Engineer: One tryptophan stands out on this target, sharing a helix with an arginine and two glutamates. The target is a putative NTP pyrophosphohydrolase from Azospirillum, and the binder is a nanobody. Here are the sequences, both numbered sequentially along the chain.

Target: MPPILTSRRLVYANSKWRAYADDLRGDGTTVDGYLVVEPMHAGPDMVTGVAVLGETDGRFALLHNHRHPLGQRSWEMVKGFIDAGENPADAARRELTEETGLACDPEDLVPLGSFTPEGATMAARGLLFLARRCRPSGRPDTAAAISGTVPDGSGPDEIEIGLGATTLFDLETVERMAGNSEIEDAATLIGIYRALAWLKRECRETTPNTSS

Starting nanobody: QVQLQESGGGLVQAGGSLRLSCAASGRTSRIEYMGWFRKAPGKEREFVAAINLSGGTTYYADSVKGRFAFSRDNAKNTVYLQMNSLKPEDTAVYYCVATTFGPINPAAAVWYFYWGQGTQVTVSS

A model of the two together, with the target as the first chain:
């Protein structure tokens, strides 16, 4: 039986996050100060964010973001919060364009389900998407970043806190990077593997075969 | 990738019945849940009913439980909502919804990615 919340204390907040210390009681359980982190703005069923894997011509868009807690760059799909009043599909397409300069038609956006970033501590869910048949959005500042620019530590990308340049990888390369831990980000791995499963099922459903 | 087409709305006297239909096309083999939401003027969209297509489990809003019932025709990728004992409060645009993954809460709109264009149901007193 789940324990009952008997006290909640706010212990930290900034513009994006709250952290609480929760006291829990019941069913033989006593916990003082259980850490819970949540996004500042709630959504239905704790759905507060989206993550999007963009695809064009059989190649997949990843960002080489700098992550302060890790002290290193991380290969990641596009991520972002859902704005107030915004549905998740619109948030996914907006974030894709803002971060990579790519756009897809609404009918080419594929839902890949939900995930919990860290259910032991974070009261949040995200929705994952594959954006198929992406093309440059026509926004002036983002289209050049897609053309294969790879930050190697010698450019102005370190002025943009955290945001990395976009690189397109073919399927075989993405599978290798996911399988050998070059990609470590959990949301990105879930998104890649769910996208691969969706694509494999798509191939079987659209390809004639001779099986009984 | 999934398209939904509602039909069967209309004008009915209080106490009467209507049957709504929703035909799915496109990548229908991937649909896990289908359902209905409704929107009355001046009100928020509200959950009406949902069905898990794998196991057949149905979910109903308390306001319609016992009056509305699902059925389905698997050969035609179509679900039906039989609406009996209709009240003026049931007047709304009814939207068929679908999702390709299991919702944590079948009654919450955030979990349904595909939406039909809606069909009007008007119940006169």
């Amino acid at each position: 039986m789940p324990p009952i919340l008997t006290s909640r204390r706010l212990v930290y907040a900034n513009s994006k996050w709250r952290a609480y210390a929760d006291d829990l009681r019941g069913d033989g359980t006593t916990v003082d100060g259980y850490l819970v982190v949540e996004p500042m703005h709630a959504g239905p069923d704790m759905v507060t964010g989206v993550a999007v894997l963009g695809e064009t011509d059989g190649r997949f868009a990843l960002l080489h973001n700098h992550r302060h807690p890790l002290g290193q760059r991380s290969w990641e799909m596009v991520k972002g919060f859902i704005d107030a009043g915004e549905n998740p599909a619109d948030a996914a397409r907006r974030e894709l364009t803002e971060e990579t300069g790519l756009a897809c038609d609404p009918e080419d956006l594929v839902p890949l389900g939900s995930f919990t970033p860290e259910g032991a501590t974070m009261a949040a869910r995200g929705l994952l998407f594959l954006a198929r048949r992406c093309r440059p959005s026509g926004r002036p500042d983002t289209a050049a970043a897609i053309s294969g620019t790879v930050p190697d530590g010698s450019g102005p990308d370190e002025i943009e806190i955290g945001l990395g340049a976009t690189t397109l990888f073919d399927l075989e390369t993405v599978e290798r990077m996911a399988g050998n831990s070059e990609i470590e980000d959990a949301a990105t791995l879930i998104g890649i593997y769910r996208a691969l499963a969706w694509l494999k099922r798509e191939c079987r459903e659209t390809t004639p075969n001779t099986s009984s | 990738q999934v398209q939904l087409q509602e039909s069967g709305g209309g004008l009915v006297q209080a106490g009467g019945s209507l049957r709504l239909s929703c035909a799915a096309s496109g990548r229908t083999s991937r649909i896990e849940y289908m359902g209905w939401f409704r929107k009355a003027p001046g009100k928020e969209r509200e959950f009406v009913a949902a069905i898990n297509l794998s196991g057949g489990t149905t979910y109903y809003a308390d306001s319609v439980k016992g009056r509305f019932a699902f059925s389905r025709d698997n050969a035609k990728n179509t679900v039906y909502l039989q609406m009996n004992s209709l009240k003026p409060e049931d007047t709304a645009v009814y939207y068929c919804v679908a999702t390709t993954f299991g919702p944590i809460n079948p009654a919450a709109a955030v979990w349904y990615f595909y939406w039909g264009q809606g069909t009007q149901v008007t119940v006169s007193s």

What does the nanobody meet there?

Analyst: The tryptophan is Trp198, beside Arg201, Glu202 and Glu205. The binder's first loop, CDR1, covers that helix with Arg27, Ser29 and Arg30. Its long third loop, CDR3, covers a greasier area: Phe101, Val110, Trp111 and Phe113 lie among target residues such as Pro44, Val47, Pro88, Pro111 and Phe129, with the acidic Asp45 at the edge. All of this, structures and outcomes alike, is computed from predicted complexes and judged at the interface; nothing is measured.

Engineer: Start with alanine 108 to isoleucine, in CDR3. The alanine makes only slight contact with the target's Asp45. Is this candidate predicted to bind more or less avidly than the starting design?

Analyst: More avidly, by a plain margin in the predictions, so it becomes the best design so far. Ile108 now rests firmly against Asp45, and Ile104 reaches that residue too. Gln1 trades a hydrogen bond to the backbone of Glu107 for packing on Val110. The likely gain is the larger side chain's extra contact surface.

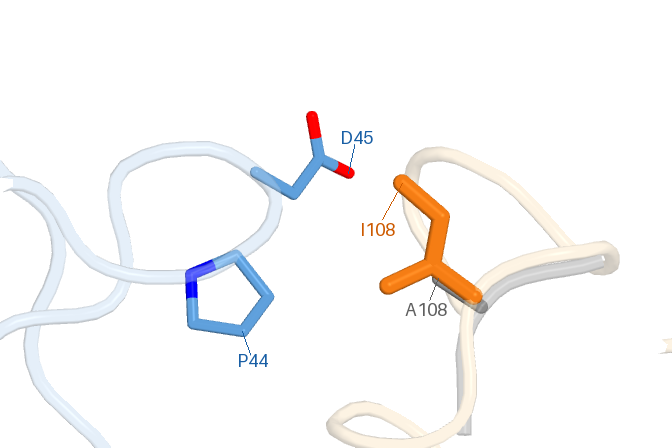
Alanine 108 to isoleucine, with the old side chain in gray, the new one in orange and the target's Pro44 and Asp45 in blue. The close-ups each come from a single predicted structure, whose polar contacts are dashed; the text follows the consensus of the predictions, so the two can differ.

Engineer: Next, valine 110 to tyrosine. This CDR3 valine sits against the target's Pro44, Val47 and Pro88. Does the mutation push the predicted affinity up or down?

Analyst: Down, and by a lot, so the isoleucine 108 design stays in place. Tyr110 keeps the two prolines but loses Val47. Elsewhere Ile108 lets go of Asp45, Trp111 of Arg125 and Phe113 of Ala89, while Arg30 gains a hydrogen bond to the backbone of Trp198. Perhaps tyrosine is simply too bulky for a place that holds valine.

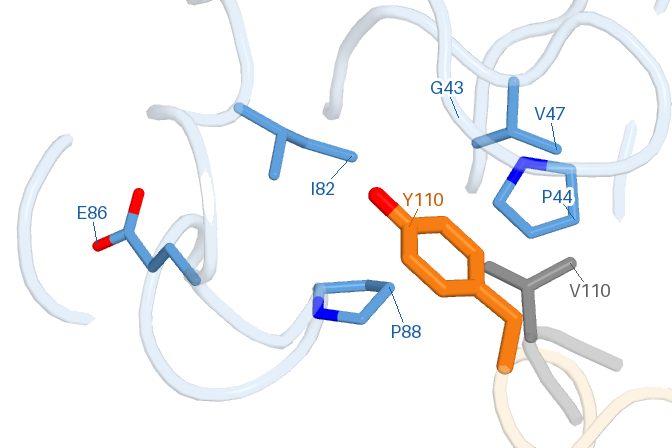
Valine 110 to tyrosine, with the target's Gly43, Pro44, Val47, Ile82, Glu86 and Pro88.

Engineer: Back to position 108, now isoleucine 108 to aspartate. The isoleucine lies on the target's Asp45. Is this candidate predicted to bind less well than the best design so far?

Analyst: Yes, the predicted binding is much weaker, and the mutation is dropped. Asp108 touches Pro44 and Asp45, but Trp111 loses Arg125 and Leu127, and Val110 loses Pro44. The probable fault is charge: one acid is set close to another.

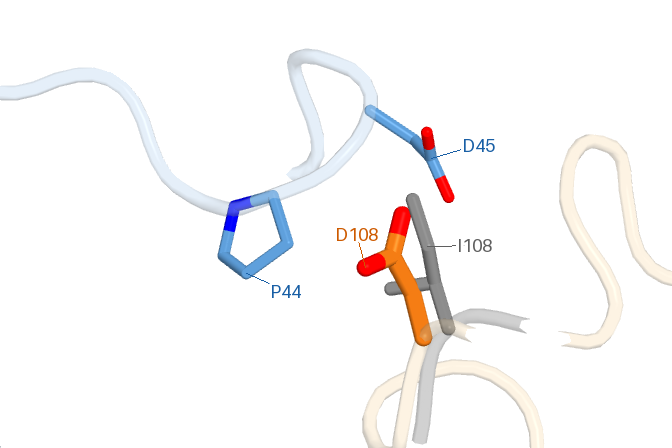
Isoleucine 108 to aspartate, with the target's Pro44 and Asp45.

Engineer: Now three mutations together: serine 29 to glutamine, isoleucine 104 to leucine and tyrosine 114 to phenylalanine. Ser29 hydrogen-bonds to the target's Glu205, Ile104 touches Asp45 and Arg125, and Tyr114 lies on Pro111. Would this candidate plausibly outcompete the best design so far?

Analyst: No, plausibly it would lose, and heavily, according to the predictions. The best design so far is unchanged. Gln29 still touches Glu205 but without the hydrogen bond, which may matter. Leu104 and Phe114 keep their predecessors' contacts, while Ile108 loses Asp45 and Val110 loses Pro44. With three changes at once, the blame can't be divided.

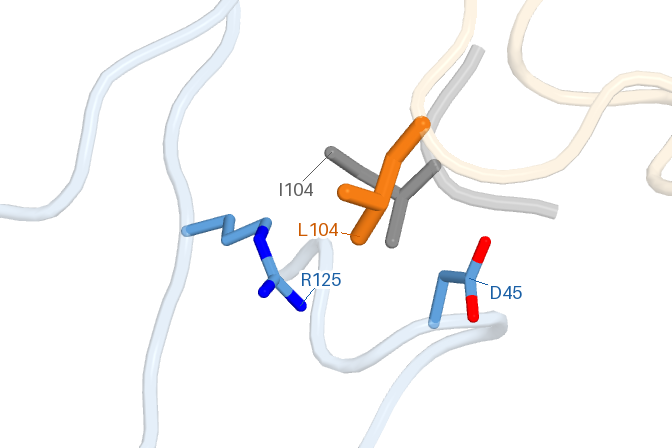
Isoleucine 104 to leucine, with the target's Asp45 and Arg125.

Engineer: Turn to CDR1 and arginine 30 to phenylalanine. The arginine packs against Trp198 and Arg201 and forms salt bridges with Glu202 and Glu205, though its charge also sits near that of Arg201. Is the phenylalanine variant predicted to bind more or less avidly?

Analyst: More avidly, by a plain margin in the predictions, and the mutation is carried forward. Phe30 keeps Trp198 and Arg201 while giving up both salt bridges. Ser29 gains a hydrogen bond from its backbone to Arg201, and Ile104 loses Asp45. A fair inference is that an aromatic ring suits Trp198, and that removing the like charge near Arg201 helps.

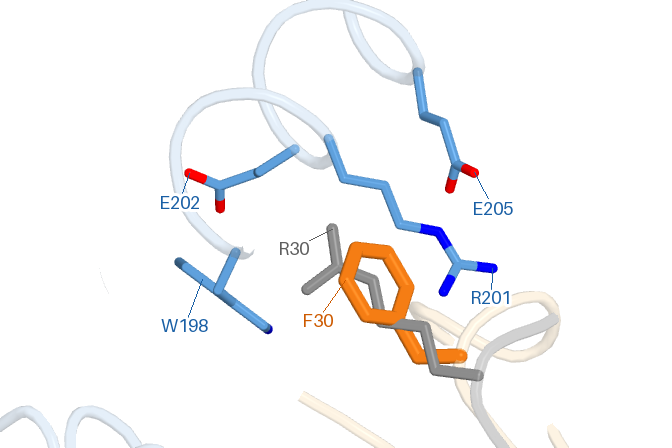
Arginine 30 to phenylalanine, with the target's Trp198, Arg201, Glu202 and Glu205.

Engineer: In CDR3, phenylalanine 101 to lysine. The phenylalanine packs on the target's Pro111 and Gly113. Up or down for predicted affinity?

Analyst: Down, sharply, so phenylalanine stays. The lysine's predicted placement is too uncertain for its contacts to be read. The likely problem is swapping a greasy ring for a charged chain beside a proline.

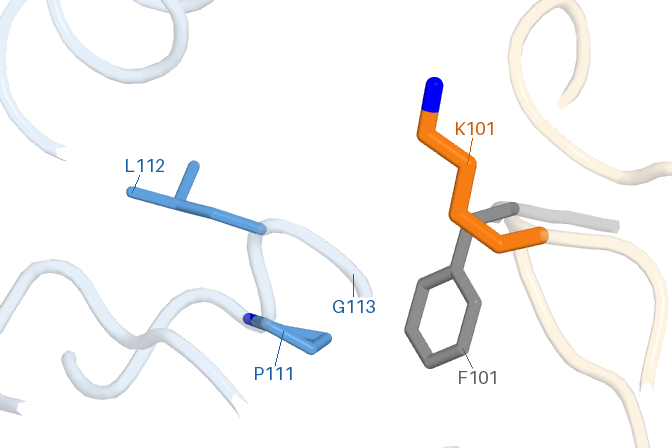
Phenylalanine 101 to lysine, with the target's Pro111, Leu112 and Gly113.

Engineer: Another triple: serine 29 to leucine, threonine 100 to alanine and asparagine 105 to aspartate. Ser29 hydrogen-bonds to Arg201 through its backbone and also to Glu205. Thr100 grazes Pro111, and Asn105 grazes Asp45. Would one expect this candidate to bind less well than the best design so far?

Analyst: Yes, the predicted binding is far weaker, and none of the three is kept. No new contact can be read with confidence. Leucine's side chain can't hydrogen-bond to Glu205, and aspartate would bring a second acid towards Asp45. Either could hurt, but the candidate doesn't separate them.

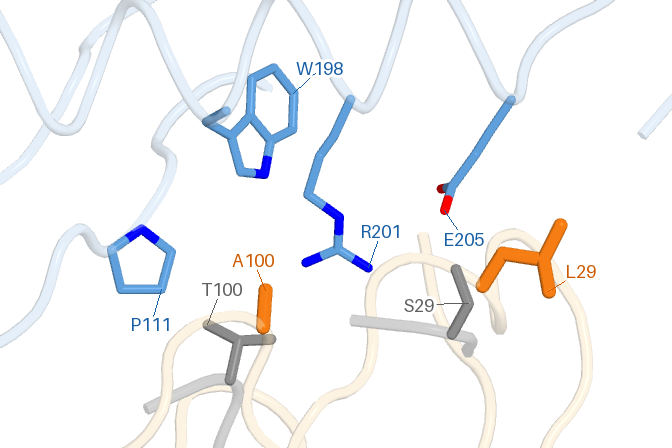
Serine 29 to leucine and threonine 100 to alanine, with the target's Pro111, Trp198, Arg201 and Glu205.

Engineer: Valine 110 again, this time to isoleucine. The valine touches Pro44, Val47 and Pro88. Would this candidate plausibly outcompete the best design so far?

Analyst: Plausibly not; the predictions have them evenly matched, and valine is retained. Ile110 touches the same three target residues, which fits one greasy, branched side chain standing in for another.

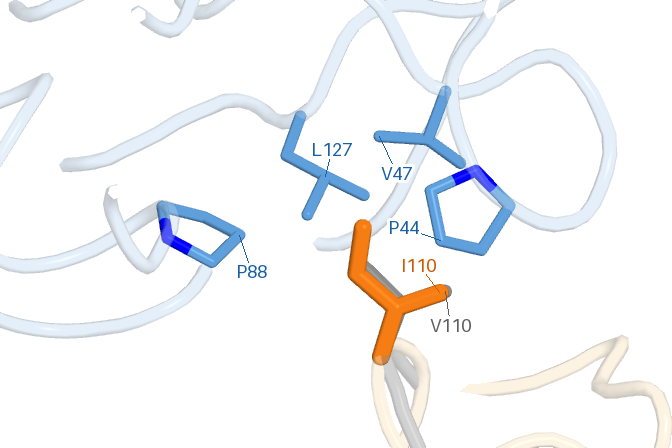
Valine 110 to isoleucine, with the target's Pro44, Val47, Pro88 and Leu127.

Engineer: Next come serine 29 to aspartate, phenylalanine 30 to glycine and phenylalanine 101 to isoleucine, all together. Ser29 hydrogen-bonds to Arg201 and Glu205, Phe30 covers Trp198 and Arg201, and Phe101 covers Pro111 and Gly113. More or less avid, by prediction?

Analyst: Far less avid in the predictions, so the best design so far stands. Asp29 places its charge near that of Glu205, Gly30 has no steady contact, and Ile101 keeps Gly113 but loses Pro111. Arg27 does gain a salt bridge with Glu205. Lost aromatic surface probably contributes, though the three effects can't be told apart.

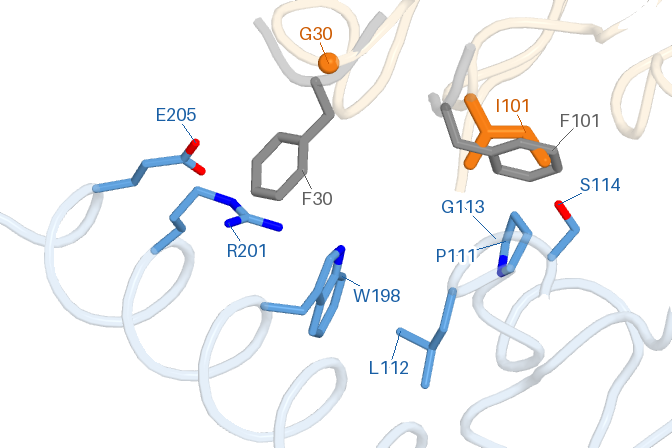
Phenylalanine 30 to glycine and phenylalanine 101 to isoleucine, with the target's Pro111, Leu112, Gly113, Ser114, Trp198, Arg201 and Glu205.

Engineer: What about arginine 27 to lysine, asparagine 105 to leucine and tryptophan 111 to phenylalanine in one candidate? Arg27 forms a salt bridge with Glu202, and Asn105 grazes Asp45. Trp111 hydrogen-bonds to Asp45 and packs on it, Val47, Ser114, Arg125 and Leu127. Does predicted affinity go up or down?

Analyst: Down, by a large margin, and all three are set aside. Lys27 keeps the salt bridge and adds Trp198, while Leu105 still only grazes Asp45. Phe111 loses the hydrogen bond as well as Ser114 and Arg125, and Val110 loses Pro44. The smaller ring at 111, unable to make that hydrogen bond, is a reasonable suspect, but not an isolated one.

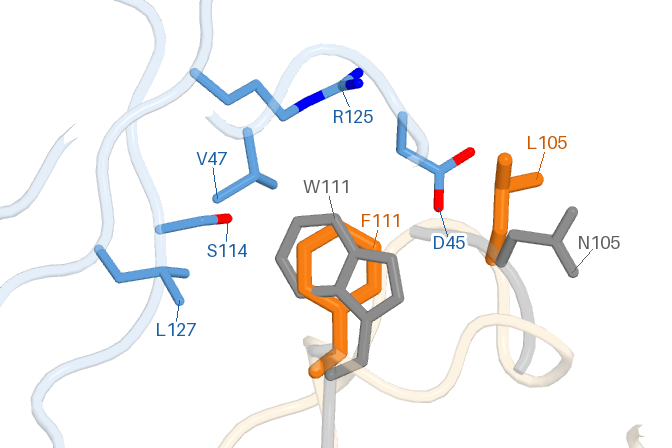
Asparagine 105 to leucine and tryptophan 111 to phenylalanine, with the target's Asp45, Val47, Ser114, Arg125 and Leu127.

Engineer: Phenylalanine 113 to leucine, then. The phenylalanine, late in CDR3, sits among the target's Ala89, Leu109, Pro111 and Phe129. Is this candidate predicted to bind less well than the best design so far?

Analyst: Yes, the predicted binding is plainly weaker, and phenylalanine remains. Leu113 holds Pro111 and Phe129 but loses Ala89 and Leu109, although Phe101 picks up Leu127. Leucine probably fills the space less well than the ring.

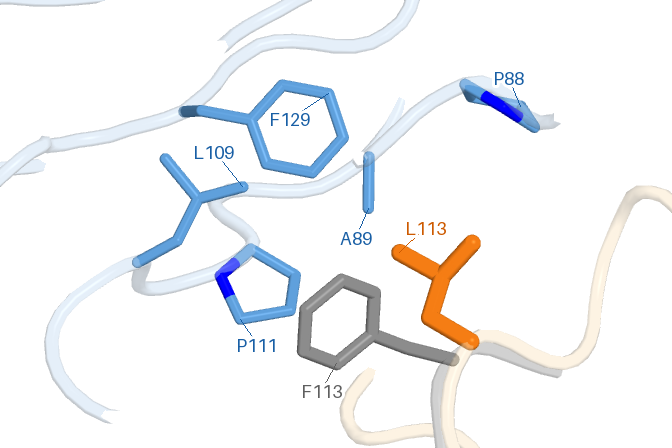
Phenylalanine 113 to leucine, with the target's Pro88, Ala89, Leu109, Pro111 and Phe129.

Engineer: Isoleucine 108 to phenylalanine puts a ring where the isoleucine rests on Asp45. Would it plausibly outcompete the best design so far?

Analyst: No, plausibly it would lose, by a plain margin in the predictions, so isoleucine stays. Yet Phe108 touches Pro44 as well as Asp45, Phe101 gains Leu127 and Ile104 gains Asp45; only Val110's hold on Pro44 is lost. The contacts don't really explain the result.

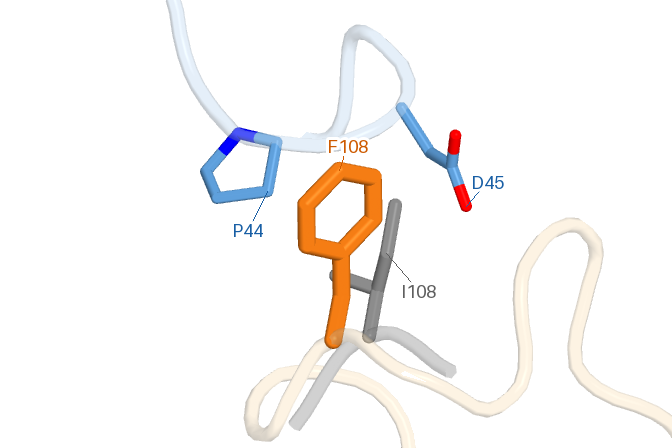
Isoleucine 108 to phenylalanine, with the target's Pro44 and Asp45.

Engineer: Tryptophan 111 to glutamate, alone. The tryptophan has its hydrogen bond to Asp45 and broad packing on that residue, Val47, Ser114, Arg125 and Leu127. Is this variant predicted to bind more or less avidly?

Analyst: Far less avidly in the predictions, and tryptophan is kept. The glutamate has no reliable predicted placement, so its contacts can't be read. Presumably a smaller, acidic side chain can't replace the ring's packing and is unwelcome near Asp45.

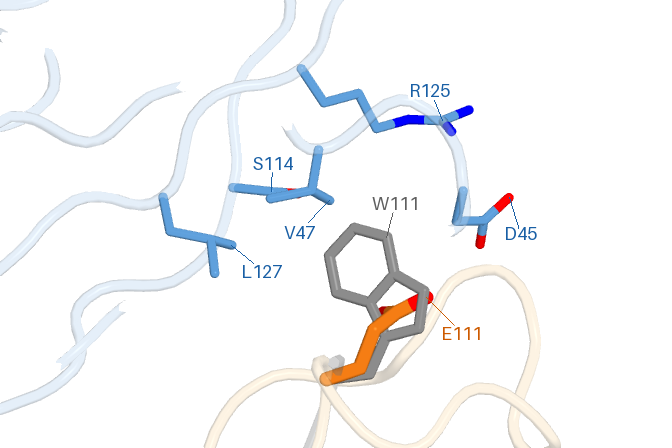
Tryptophan 111 to glutamate, the variant laid onto the earlier design's pose, with the target's Asp45, Val47, Ser114, Arg125 and Leu127.

Engineer: Phenylalanine 101 to leucine keeps a greasy side chain near Pro111 and Gly113, both of which the phenylalanine touches. Up or down for predicted affinity?

Analyst: Down again, and steeply, in the predictions; phenylalanine holds its place. Leu101 keeps Gly113 but loses Pro111. Being greasy seems not to be enough here, and the flat ring probably matters.

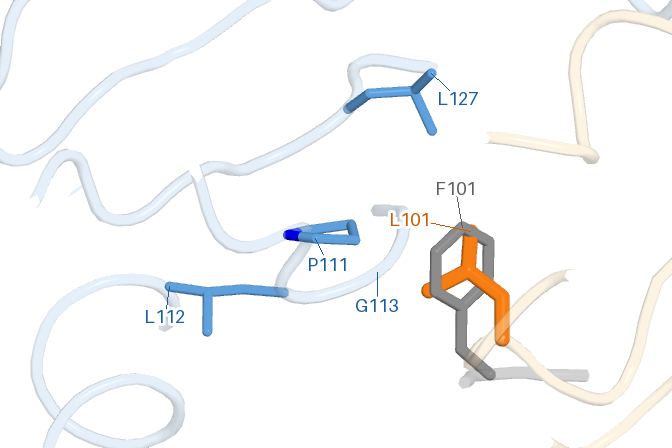
Phenylalanine 101 to leucine, with the target's Pro111, Leu112, Gly113 and Leu127.

Engineer: Phenylalanine 113 to tyrosine preserves the ring and adds a hydroxyl. The phenylalanine packs on Ala89, Leu109, Pro111 and Phe129. Would one expect this candidate to bind less well than the best design so far?

Analyst: No, comparable binding is predicted, and phenylalanine is retained. Tyr113 still packs on Ala89, Pro111 and Phe129, and it swaps its packing on Leu109 for a hydrogen bond to that residue's backbone. The two probably offset each other.

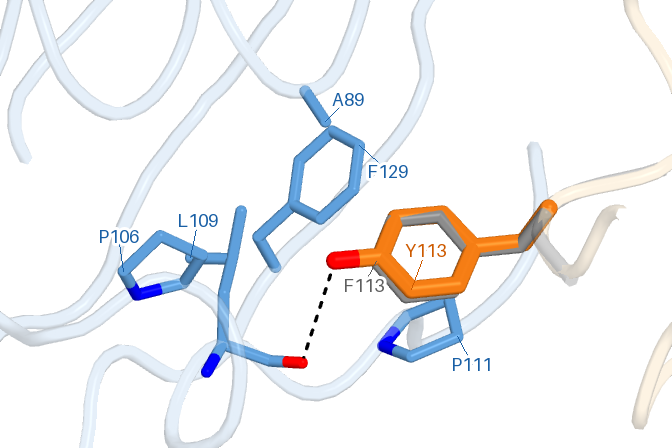
Phenylalanine 113 to tyrosine, with the target's Ala89, Pro106, Leu109, Pro111 and Phe129.

Engineer: Phenylalanine 30 to lysine restores a positive charge where the ring now packs on Trp198 and Arg201. Would it plausibly outcompete the best design so far?

Analyst: No, plausibly it would lose, by a plain margin in the predictions, and phenylalanine stays. Lys30 touches Arg201 but not Trp198, and Ser29 loses its backbone hydrogen bond to Arg201. Like charges close together are the likely trouble.

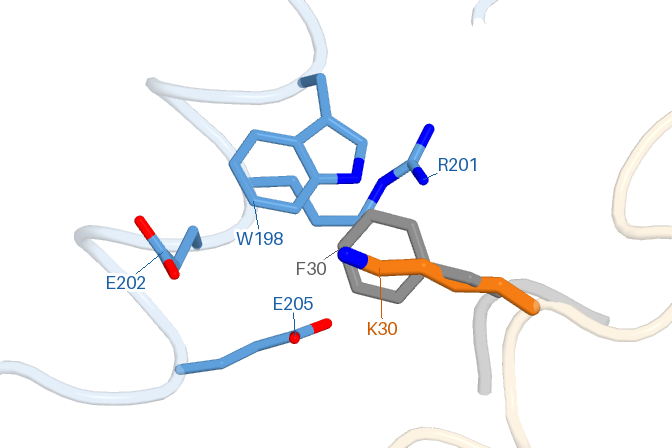
Phenylalanine 30 to lysine, with the target's Trp198, Arg201, Glu202 and Glu205.

Engineer: Consider arginine 27 to lysine, methionine 34 to isoleucine and isoleucine 108 to valine together. Arg27 has its salt bridge with Glu202, Met34 has no steady target contact, and Ile108 rests on Asp45. Is the candidate predicted to bind more or less avidly?

Analyst: More avidly, by a plain margin in the predictions, and all three mutations are carried forward. Lys27 keeps the salt bridge and also packs on Trp198, Ile34 still has no steady contact, and Val108 stays on Asp45. The added Trp198 contact may help, but no candidate isolates any of the three.

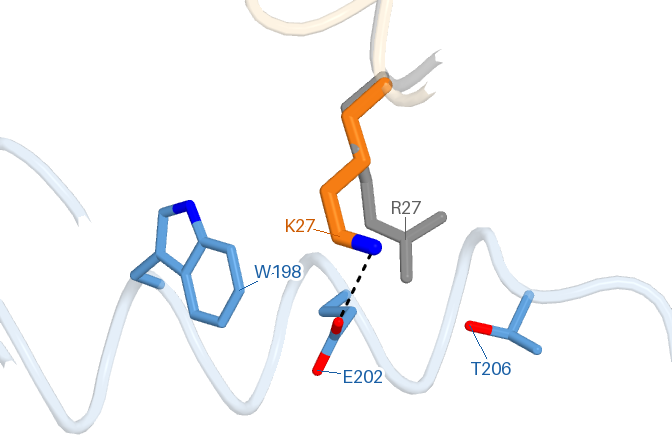
Arginine 27 to lysine, with the target's Trp198, Glu202 and Thr206.

Engineer: Which design is the overall best?

Analyst: This last one. It carries lysine 27, phenylalanine 30, isoleucine 34 and valine 108, and is predicted to be far better than the starting design.

Final nanobody: QVQLQESGGGLVQAGGSLRLSCAASGKTSFIEYIGWFRKAPGKEREFVAAINLSGGTTYYADSVKGRFAFSRDNAKNTVYLQMNSLKPEDTAVYYCVATTFGPINPAVAVWYFYWGQGTQVTVSS

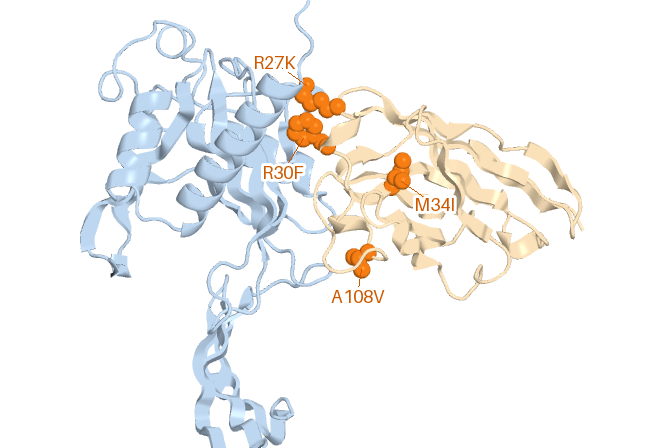
The whole final complex, target in pale blue and binder in pale orange, with the side chains that differ from the start as orange spheres.

Engineer: So what does this target want from a binder?

Analyst: The predictions favor aromatic rings at several binder positions. At 101, phenylalanine belongs beside Pro111; lysine and leucine each carry a large predicted cost. At 113, a ring should sit near Pro111 and Phe129: phenylalanine and tyrosine look equal, leucine worse. At 111, tryptophan spans Asp45, Val47 and Leu127. Glutamate fails there in the predictions, and phenylalanine appears only in a losing combination.

Facing Trp198 and Arg201, position 30 favors phenylalanine over arginine or lysine. Position 27 seems to want a positive charge for Glu202; lysine is at least tolerated, though its own benefit is unproven.

Position 110 suits valine or isoleucine, not tyrosine. Position 108, against Asp45, favors a mid-sized greasy side chain: in the predictions isoleucine beats alanine, phenylalanine and especially aspartate, while valine is seen only in company. Serine 29 is best left alone, since every candidate that changes it is predicted to do far worse, though always alongside other mutations.

Above all, the predictions favor keeping acids away from Asp45 and extra positive charge away from Arg201, and not trading the rings at 101 and 113 for smaller greasy side chains.